# Fitting a minibinder to a tail assembly chaperone

The starting design is a 92-residue minibinder that lays its first two helices against a tail assembly chaperone from Comamonadaceae. All structures and outcomes here come from computation, not from experiment.

Target sequence: MAVVLTRSPAYWADAFYVIPDQPGKPIVIDFQLRFKHLKKTERKELDQRLEVNARRYRERLQAISEGKADPGFTPEILDKEVLDLVLVDWSGFQDEGGSPAIYTPAARAQLVEDFPGIEAAFIASYLQSRDPDQKREAAAKNSEVPSGTT

Starting design: NSKLLSKKEIQKFALDFLILLINEAGQYLPPEEVDHLGSILAEVFALMHEKAEKGEKVDVEEVKKIFSKEELSEGQKEVVKVFIEDLKELLA

In silico complex, binder last:
């Protein structure tokens, strides 16, 4: 019996979008996103580009904190490009007819145009869904090994 | 009353607040509104560093003036309120 190991699995993650301008309490819209589980090499390449983004952003914050003029931020990879690589489906959206909206990059582009800031919510969902500290904390809670804190 | 701030105190305060802005306000403000606040804060921190270089105290009302020159959303105004409260505590 042969086992096929070359699949590119995908997984579901929770996401939310906040509608501001509610006195005292914003409106939170919950939905789900399906992300590709990147192979080791693909993940490493993406992480290198995201690290360049993070480094450039930290350099900007450092300059601002020192009282220097804001140098701005030029990303190595855009949020749109990250989502083009990893986002394969969504749930919790409806089309004009009230049926579940089918995920396409074009539908995403329209959603991003209609809901300012929702692209950042998609990115936040992706990054949280792959956070090693979150996965390690979940495994620790299911394990009998005690925390090392005293 | 307000105390004199060192450049190191200003840098730590600024960095801590900028991180808070990105991690917390970035969850519910559009990216352009967060960037706009970042640019305004850069002007505020430049003023605070200038005061420290001159041995002068930071005046909260002068800082408020910088924000008042801008047209801000309600969400941005809430961030500014937090900033001013944190600044007042720093100066206390």
């Amino acid at each position: 019996m042969a086992v096929v190991l070359t699949r590119s699995p995908a997984y579901w993650a929770d996401a939310f979008y906040v509608i501001p301008d509610q006195p005292g309490k914003p409106i939170v819209i919950d939905f789900q996103l399906r992300f590709k589980h990147l192979k080791k090499t693909e993940r490493k390449e993406l992480d290198q580009r995201l690290e360049v983004n993070a480094r450039r952003y930290r350099e900007r914050l450092q300059a601002i904190s020192e009282g220097k003029a804001d140098p701005g931020f030029t990303p190595e990879i855009l949020d749109k490009e990250v989502l083009d690589l990893v986002l394969v489906d969504w749930s919790g959206f409806q089309d004009e007819g009230g049926s579940p909206a089918i995920y396409t990059p074009a539908a995403r582009a329209q959603l991003v145009e209609d809901f300012p800031g929702i692209e950042a919510a998609f990115i936040a969902s992706y990054l949280q869904s792959r956070d090693p500290d979150q996965k390690r904390e979940a495994a620790a809670k299911n394990s009998e090994v005690p925390s090392g804190t005293t | 009353n307000s105390k004199l701030l060192s450049k190191k105190e200003i840098q730590k305060f600024a960095l801590d607040f900028l991180i808070l802005l990105i991690n917390e306000a970035g969850q519910y403000l559009p990216p352009e509104e967060v960037d706009h606040l970042g640019s305004i804060l850069a002007e505020v921190f430049a003023l605070m560093h200038e005061k420290a270089e001159k041995g002068e105290k930071v005046d909260v009302e002068e800082v408020k003036k910088i924000f008042s020159k801008e047209e801000l959303s309600e969400g941005q105004k809430e961030v500014v309120k937090v900033f001013i409260e944190d600044l007042k505590e720093l100066l206390a």

The binder's Ala14, Leu18, Ile22, Ala42 and Phe45 cover a helical stretch of the target that presents Tyr57, Leu61, Ile64 and Ser65. Around this largely nonpolar patch, binder Asp35 forms a salt bridge with target Arg60, binder Ser39 hydrogen-bonds to target Asp70, and binder His49 to the backbone of target Ser65. The turn between the binder's helices reaches the target's Val18, Pro116 and Gly117.

Each variant is built on, and compared with, the best design so far, called the template.

## 1. What do L20K, Q27R and P30Y do to the first helix and the loop after it?

Result: The variant is predicted to bind more tightly and becomes the template.

Binder Pro30 only rested against target Pro116. Tyr30 keeps that contact and adds a hydrogen bond to the backbone of target Glu113, something proline's side chain cannot offer. Binder Arg27 settles against target Phe16, which glutamine only grazed, while binder Tyr28 leaves target Val18. Position 20 makes no lasting contact either way. Tyr30 and Arg27 are plausible contributors, but this variant cannot separate them.

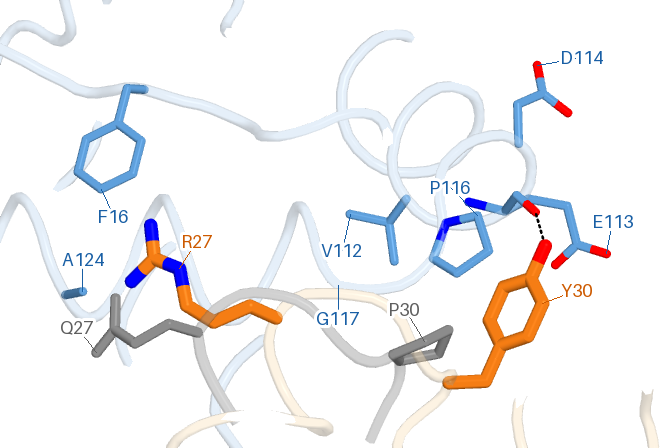
P30Y and Q27R near target Phe16, Glu113 and Pro116, with old side chains in gray, new ones in orange and target residues in blue. These views use one predicted model apiece and draw its polar contacts as dashes; a bond that most other predictions lack is treated as absent in the text.

## 2. How do Y28M in the loop and D35V and H49E in the second helix fare?

Result: Together they are expected to hurt badly, and the template stays.

No reliable placement emerges, so only the old contacts offer clues. Binder Tyr28 lay against target Pro20. Valine cannot replace binder Asp35's salt bridge to target Arg60, and glutamate at 49 would bring a negative charge near target Glu66. Any of these could contribute.

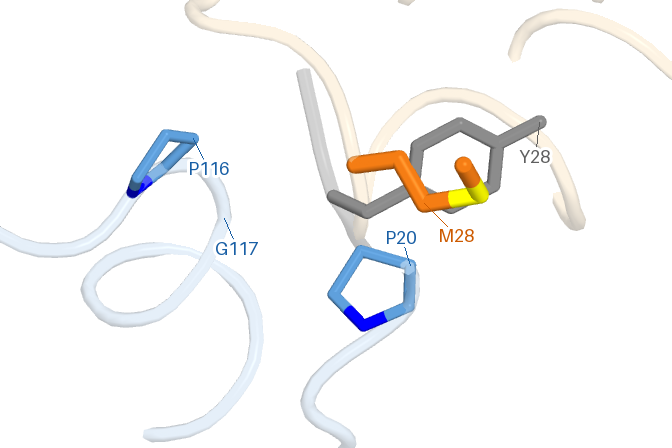
Y28M overlaid on the template's pose, near target Pro20, Pro116 and Gly117.

## 3. What happens with A14L, Y28I and F45Y, one in each helix and one in the loop?

Result: Predicted binding is far weaker, and none of the changes is kept.

The model cannot position this binder with any certainty. In the template, Ala14 sits against target Ser65, Tyr28 against target Pro20 and Phe45 against target Ile64. Leucine may crowd the first site, isoleucine removes a flat ring from the second, and tyrosine brings a hydroxyl to the nonpolar third.

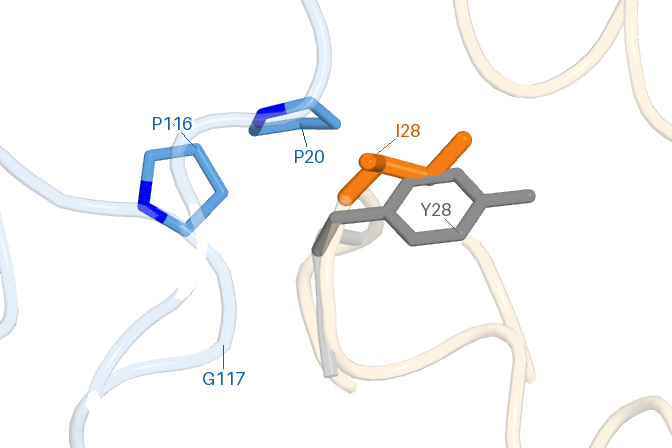
Y28I overlaid on the template's pose, beside target Pro20, Pro116 and Gly117.

## 4. What about Q11Y and H49R, near the end of the target's helix?

Result: The pair is expected to hurt severely and is dropped.

Binder Gln11 and His49 both met target Ser65, with His49 hydrogen-bonding to its backbone. Both replacements are larger and might not fit, though without a trustworthy pose that remains a guess.

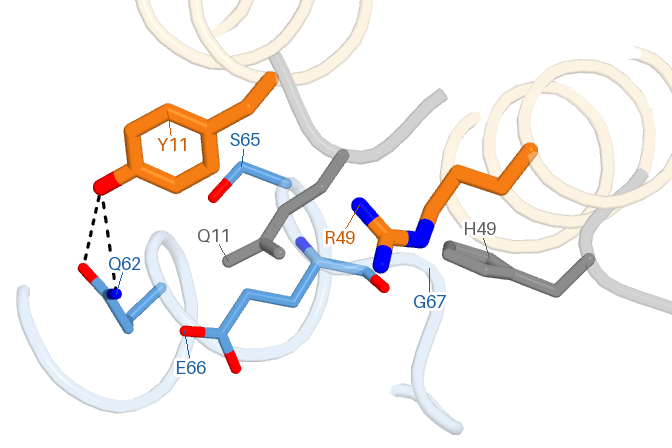
Q11Y and H49R with target Gln62, Ser65, Glu66 and Gly67.

## 5. How does the binder respond to S2G, at its tip, with Y28F and H49F?

Result: It is predicted to bind much more weakly, so the template stands.

Binder Phe49 covers target Ser65, Glu66 and Gly67 but cannot make histidine's hydrogen bond. Binder Phe28 only brushes target Pro20, where tyrosine sat firmly, and position 2 stays clear of the target. Aromatic rings alone seem insufficient, although the loss cannot be assigned to one change.

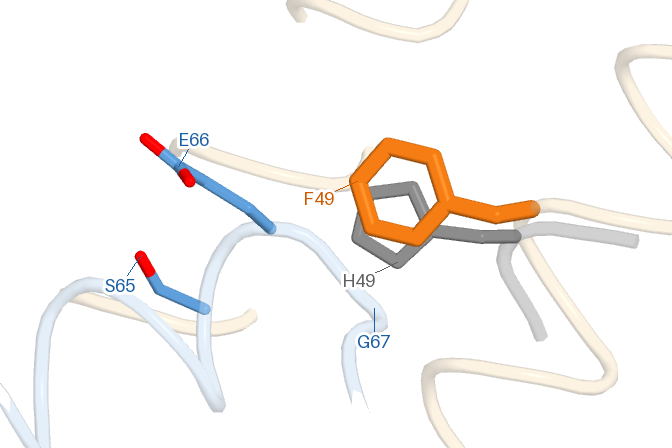
H49F beside target Ser65, Glu66 and Gly67.

## 6. What does H49Q do by itself?

Result: This change is expected to hurt and is not carried forward.

Glutamine can donate hydrogen bonds, yet binder Gln49 misses the backbone of target Ser65 and keeps only the contact with target Glu66. Binder Gln11 and Tyr28 pick up target Glu66 and Val18, respectively, without making up the difference. Histidine's combination of a compact ring and a well-placed donor probably suits this site.

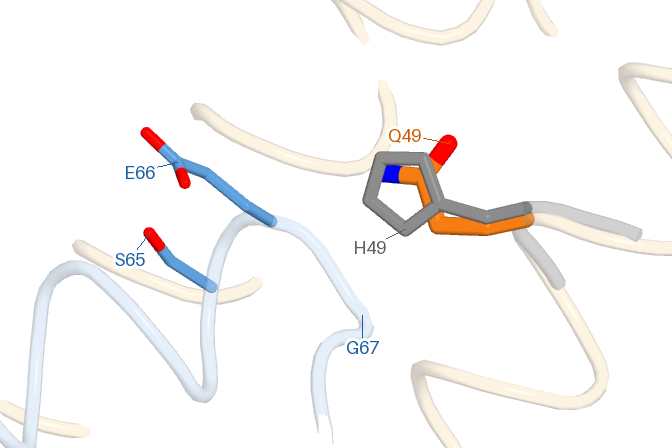
H49Q beside target Ser65, Glu66 and Gly67.

## 7. What comes of P31Y, at the start of the second helix?

Result: Tighter binding is predicted, making this the new template.

Binder Pro31 had no lasting contact in the template, and Tyr31 only grazes target Phe73. The clearer difference lies nearby, where binder Leu29 gains a backbone-to-backbone hydrogen bond with target Gly117. Replacing the rigid proline may let the adjoining loop settle closer to the target.

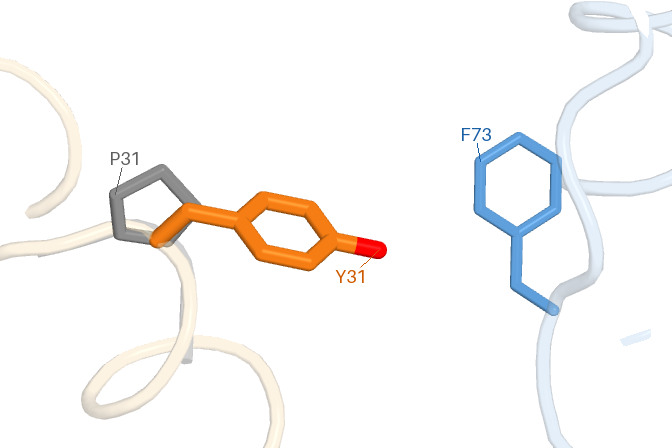
P31Y and target Phe73.

## 8. What is the effect of L15F in the first helix?

Result: The variant is predicted to bind far more weakly and is set aside.

Binder Leu15 fitted against target Leu61 and Ser65. Phenylalanine also reaches target Arg58 and Gln62, but the whole binder shifts. Its loop loses the hydrogen bonds to target Gly117 and Glu113, and binder Tyr30 replaces Tyr28 against target Pro20. The larger ring seems to gain local contact at the expense of the fit elsewhere.

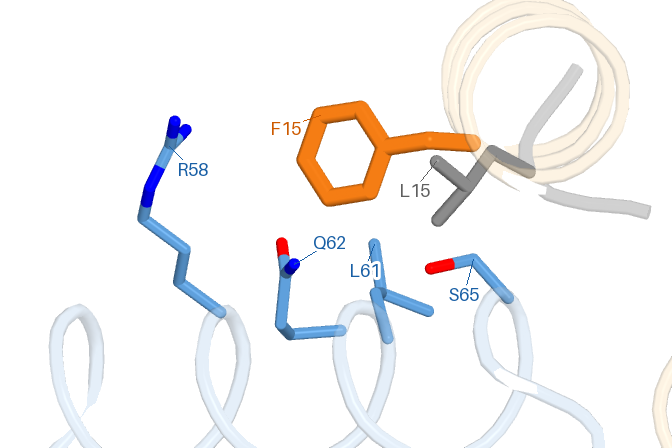
L15F among target Arg58, Leu61, Gln62 and Ser65.

## 9. Where do Q11F, Y30P and S39E, spread across the interface, lead?

Result: They are expected to hurt greatly, leaving the template unchanged.

The complex has no dependable arrangement. Returning binder position 30 to proline removes the side chain that bonded to target Glu113. Glutamate at 39 would put like charges together where serine bonded to target Asp70, and phenylalanine at 11 adds bulk beside target Ser65.

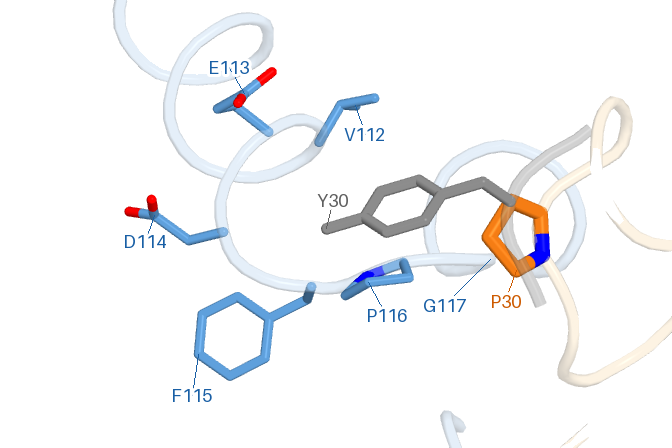
Y30P beside the target stretch from Val112 to Gly117.

## 10. How much does A14G matter in the first helix?

Result: Predicted binding weakens sharply, and alanine is retained.

Binder Ala14 rested its methyl group against target Ser65. Glycine hardly reaches that residue, and the binder adopts a different pose. The methyl group may help seat the helix, and glycine's flexibility may also make the helix less stable.

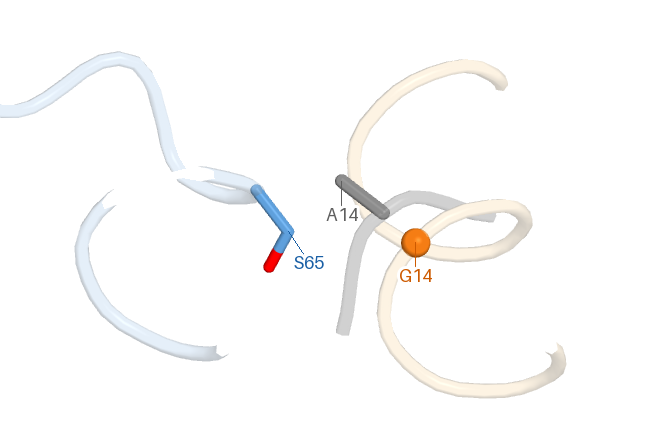
A14G near target Ser65, with the old binder overlaid on the new pose.

## 11. What follows from Q11S and R27L in the first helix, plus Y30P?

Result: Much weaker binding is predicted, and the variant is discarded.

Its position on the target is uncertain. In the current template, binder Arg27 hydrogen-bonds to the backbone of target Phe16 and lies against that residue and target Ala121. Leucine's side chain cannot make such a bond. Binder Tyr30 is gone too, and serine at 11 has less reach toward target Ser65.

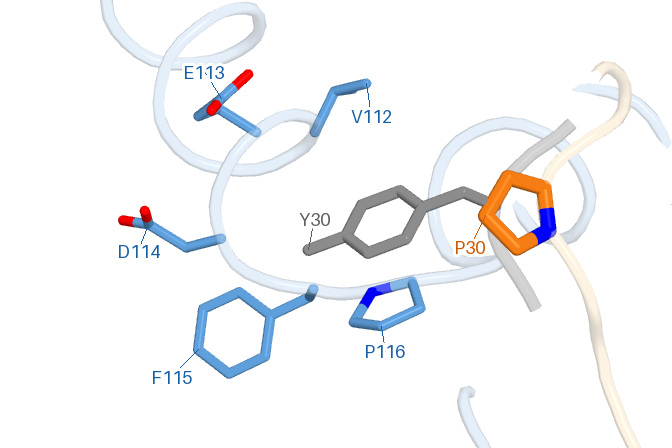
Y30P overlaid on the template's pose, along target Val112 to Pro116.

## 12. How do Y30R in the loop and A46L in the second helix perform?

Result: The combination is expected to hurt substantially and is not adopted.

Binder Arg30 keeps tyrosine's hydrogen bond to target Glu113 and its contact with target Pro116. Binder Leu46 skims target Gly67, just as alanine did. These contacts do not explain the loss.

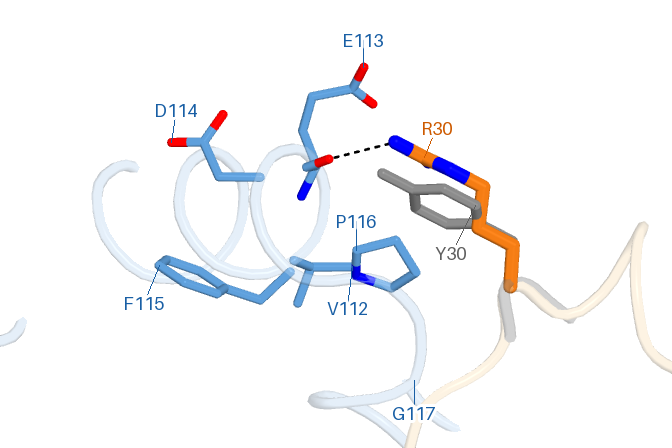
Y30R beside target Glu113, Pro116 and their neighbors.

## 13. What do I22V and A42S in the helices do alongside Y28R?

Result: This binder is predicted to bind far more weakly, so the template holds.

Binder Val22 keeps target Tyr57 but trades target Leu61 for Glu144. Binder Ser42 stays on target Ile64 but leaves Asp70, and binder Arg28 scarcely meets target Pro20. The pose slides, breaking hydrogen bonds to target Arg60, Glu113 and Gly117. Reduced nonpolar contact may be loosening the whole arrangement.

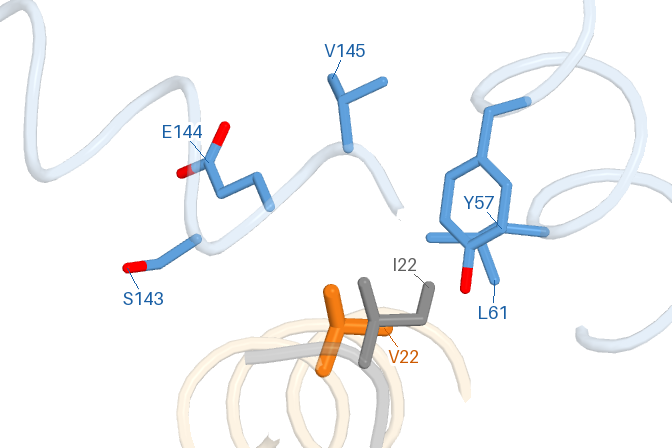
I22V with target Tyr57, Leu61 and Glu144.

## 14. What happens when the loop takes L29F and Y30P, and the second helix A46R?

Result: A large drop in predicted binding rules out the set.

Binder Phe29 loses leucine's backbone hydrogen bond to target Gly117, and binder Pro30 touches target Pro116 without bonding to Glu113. Binder Arg46 gains contact with target Gly67 and Lys68, but binder Ser39 releases target Asp70. The added contact apparently cannot offset the missing hydrogen bonds.

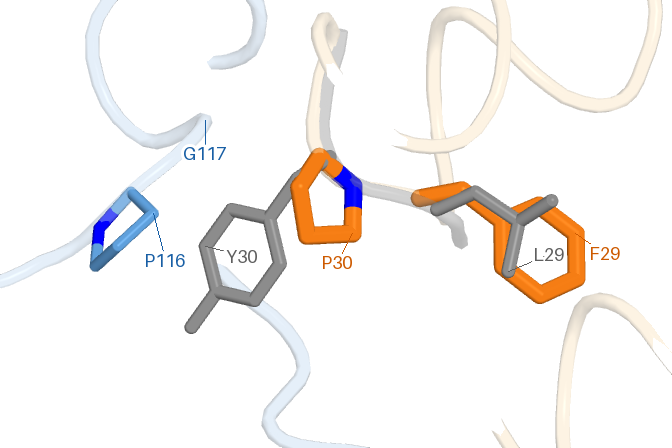
Y30P and L29F near target Pro116 and Gly117, with the old binder overlaid on the new pose.

## 15. How does Q11E in the first helix combine with Y30P?

Result: The two are expected to hurt considerably, and neither is kept.

Binder Gln11 lay against target Ser65, whereas Glu11 sits by target Glu66, where like charges probably repel. With binder Pro30, the loop again lacks its hydrogen bonds to target Glu113 and Gly117. Either site could be responsible.

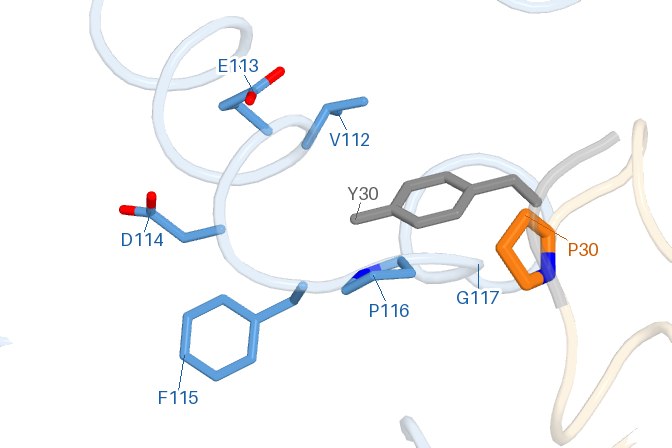
Y30P alongside target Glu113, Pro116 and Gly117.

## 16. What does Y30V do alone?

Result: The variant is predicted to bind much more weakly, and tyrosine stays.

Binder Val30 hardly contacts target Pro116 and makes no bond to target Glu113. Its neighbors also let go, binder Tyr28 from target Pro20 and binder Leu29 from target Gly117. This single change suggests that Tyr30 helps hold the whole loop in place.

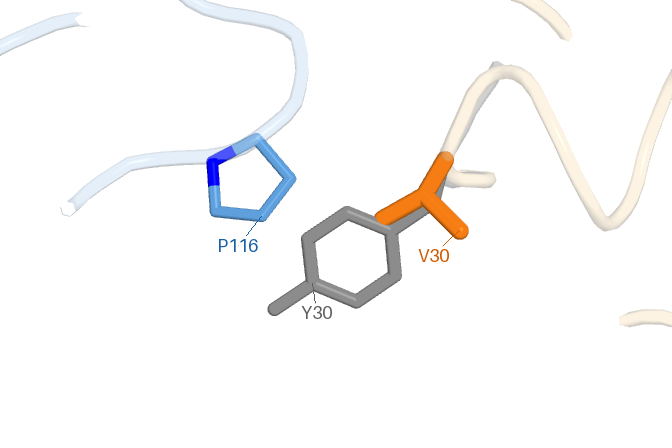
Y30V near target Pro116, with the old binder overlaid on the new pose.

## 17. What do G38L and S39Q do in the middle of the second helix?

Result: They are expected to help, and both are carried forward.

Binder Gly38 only skirted target Arg60, Ile64 and Asp70. Leu38 lies against target Arg60 and Leu61, plausibly filling space that glycine left empty. Binder Gln39 gives up serine's hydrogen bond to target Asp70, and binder Asp35 loses its backbone hydrogen bond to target Arg60 while keeping the salt bridge.

Elsewhere, binder Tyr31 gains a hydrogen bond to target Asp79, and binder Gln11 and Leu18 reach target Glu66 and Ser65, respectively. The benefit belongs to the pair, since neither change is tested alone.

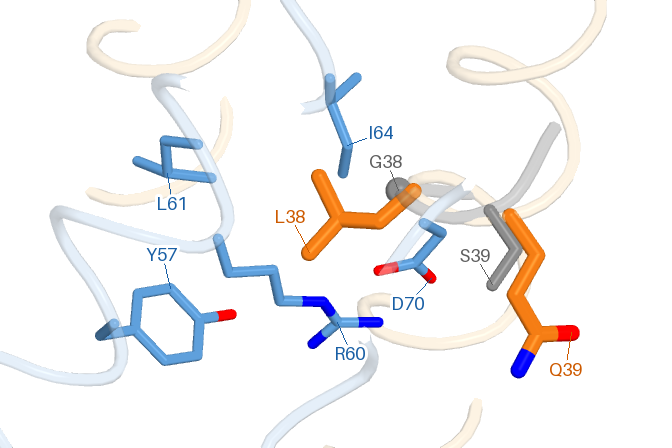
G38L and S39Q with target Tyr57, Arg60, Leu61, Ile64 and Asp70.

## The final design

The best design carries L20K, Q27R, P30Y, P31Y, G38L and S39Q. It is predicted to bind far more tightly than the starting design, and its interface is modelled with confidence.

Final sequence: NSKLLSKKEIQKFALDFLIKLINEAGRYLYYEEVDHLLQILAEVFALMHEKAEKGEKVDVEEVKKIFSKEELSEGQKEVVKVFIEDLKELLA

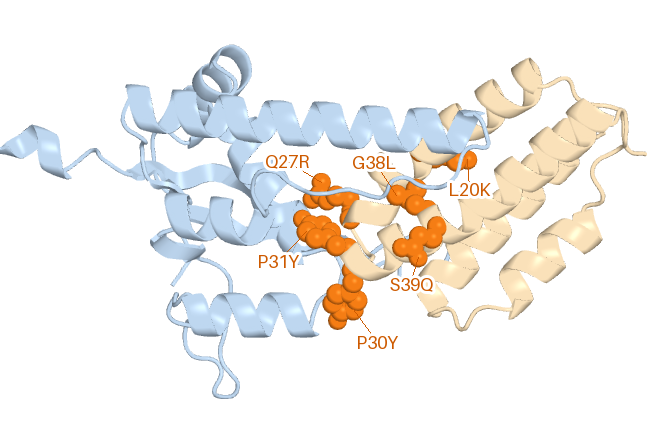
The final complex, with the target in pale blue, the binder in pale orange and side chains that differ from the start as orange spheres.

## What this target wants from a binder

Along the target helix from Tyr57 to Ser65, the predictions favor closely fitted nonpolar side chains: the binder's Ala14, Leu15, Leu18, Ile22, Leu38, Ala42 and Phase-matched neighbors such as Phe45. Size matters in both directions, since glycine at 14 and phenylalanine at 15 each move the binder and greatly weaken predicted binding. At the edges, the preferred design keeps binder Asp35 paired with target Arg60 and binder His49 bonded to the backbone of target Ser65.

Around the binder's loop, the predictions favor hydrogen bonds to the target's backbone: Arg27 to target Phe16, Leu29 to target Gly117, and Tyr30 to target Glu113. Binder Tyr28 covers target Pro20, while binder Tyr31 bonds to target Asp79 and the backbone of target Ala120.

Single changes argue against valine at binder position 30, proline at 31 and glutamine at 49. Combined changes suggest, less firmly, avoiding proline at 30, substitutes for Tyr28, and acidic side chains facing target Glu66 or Asp70.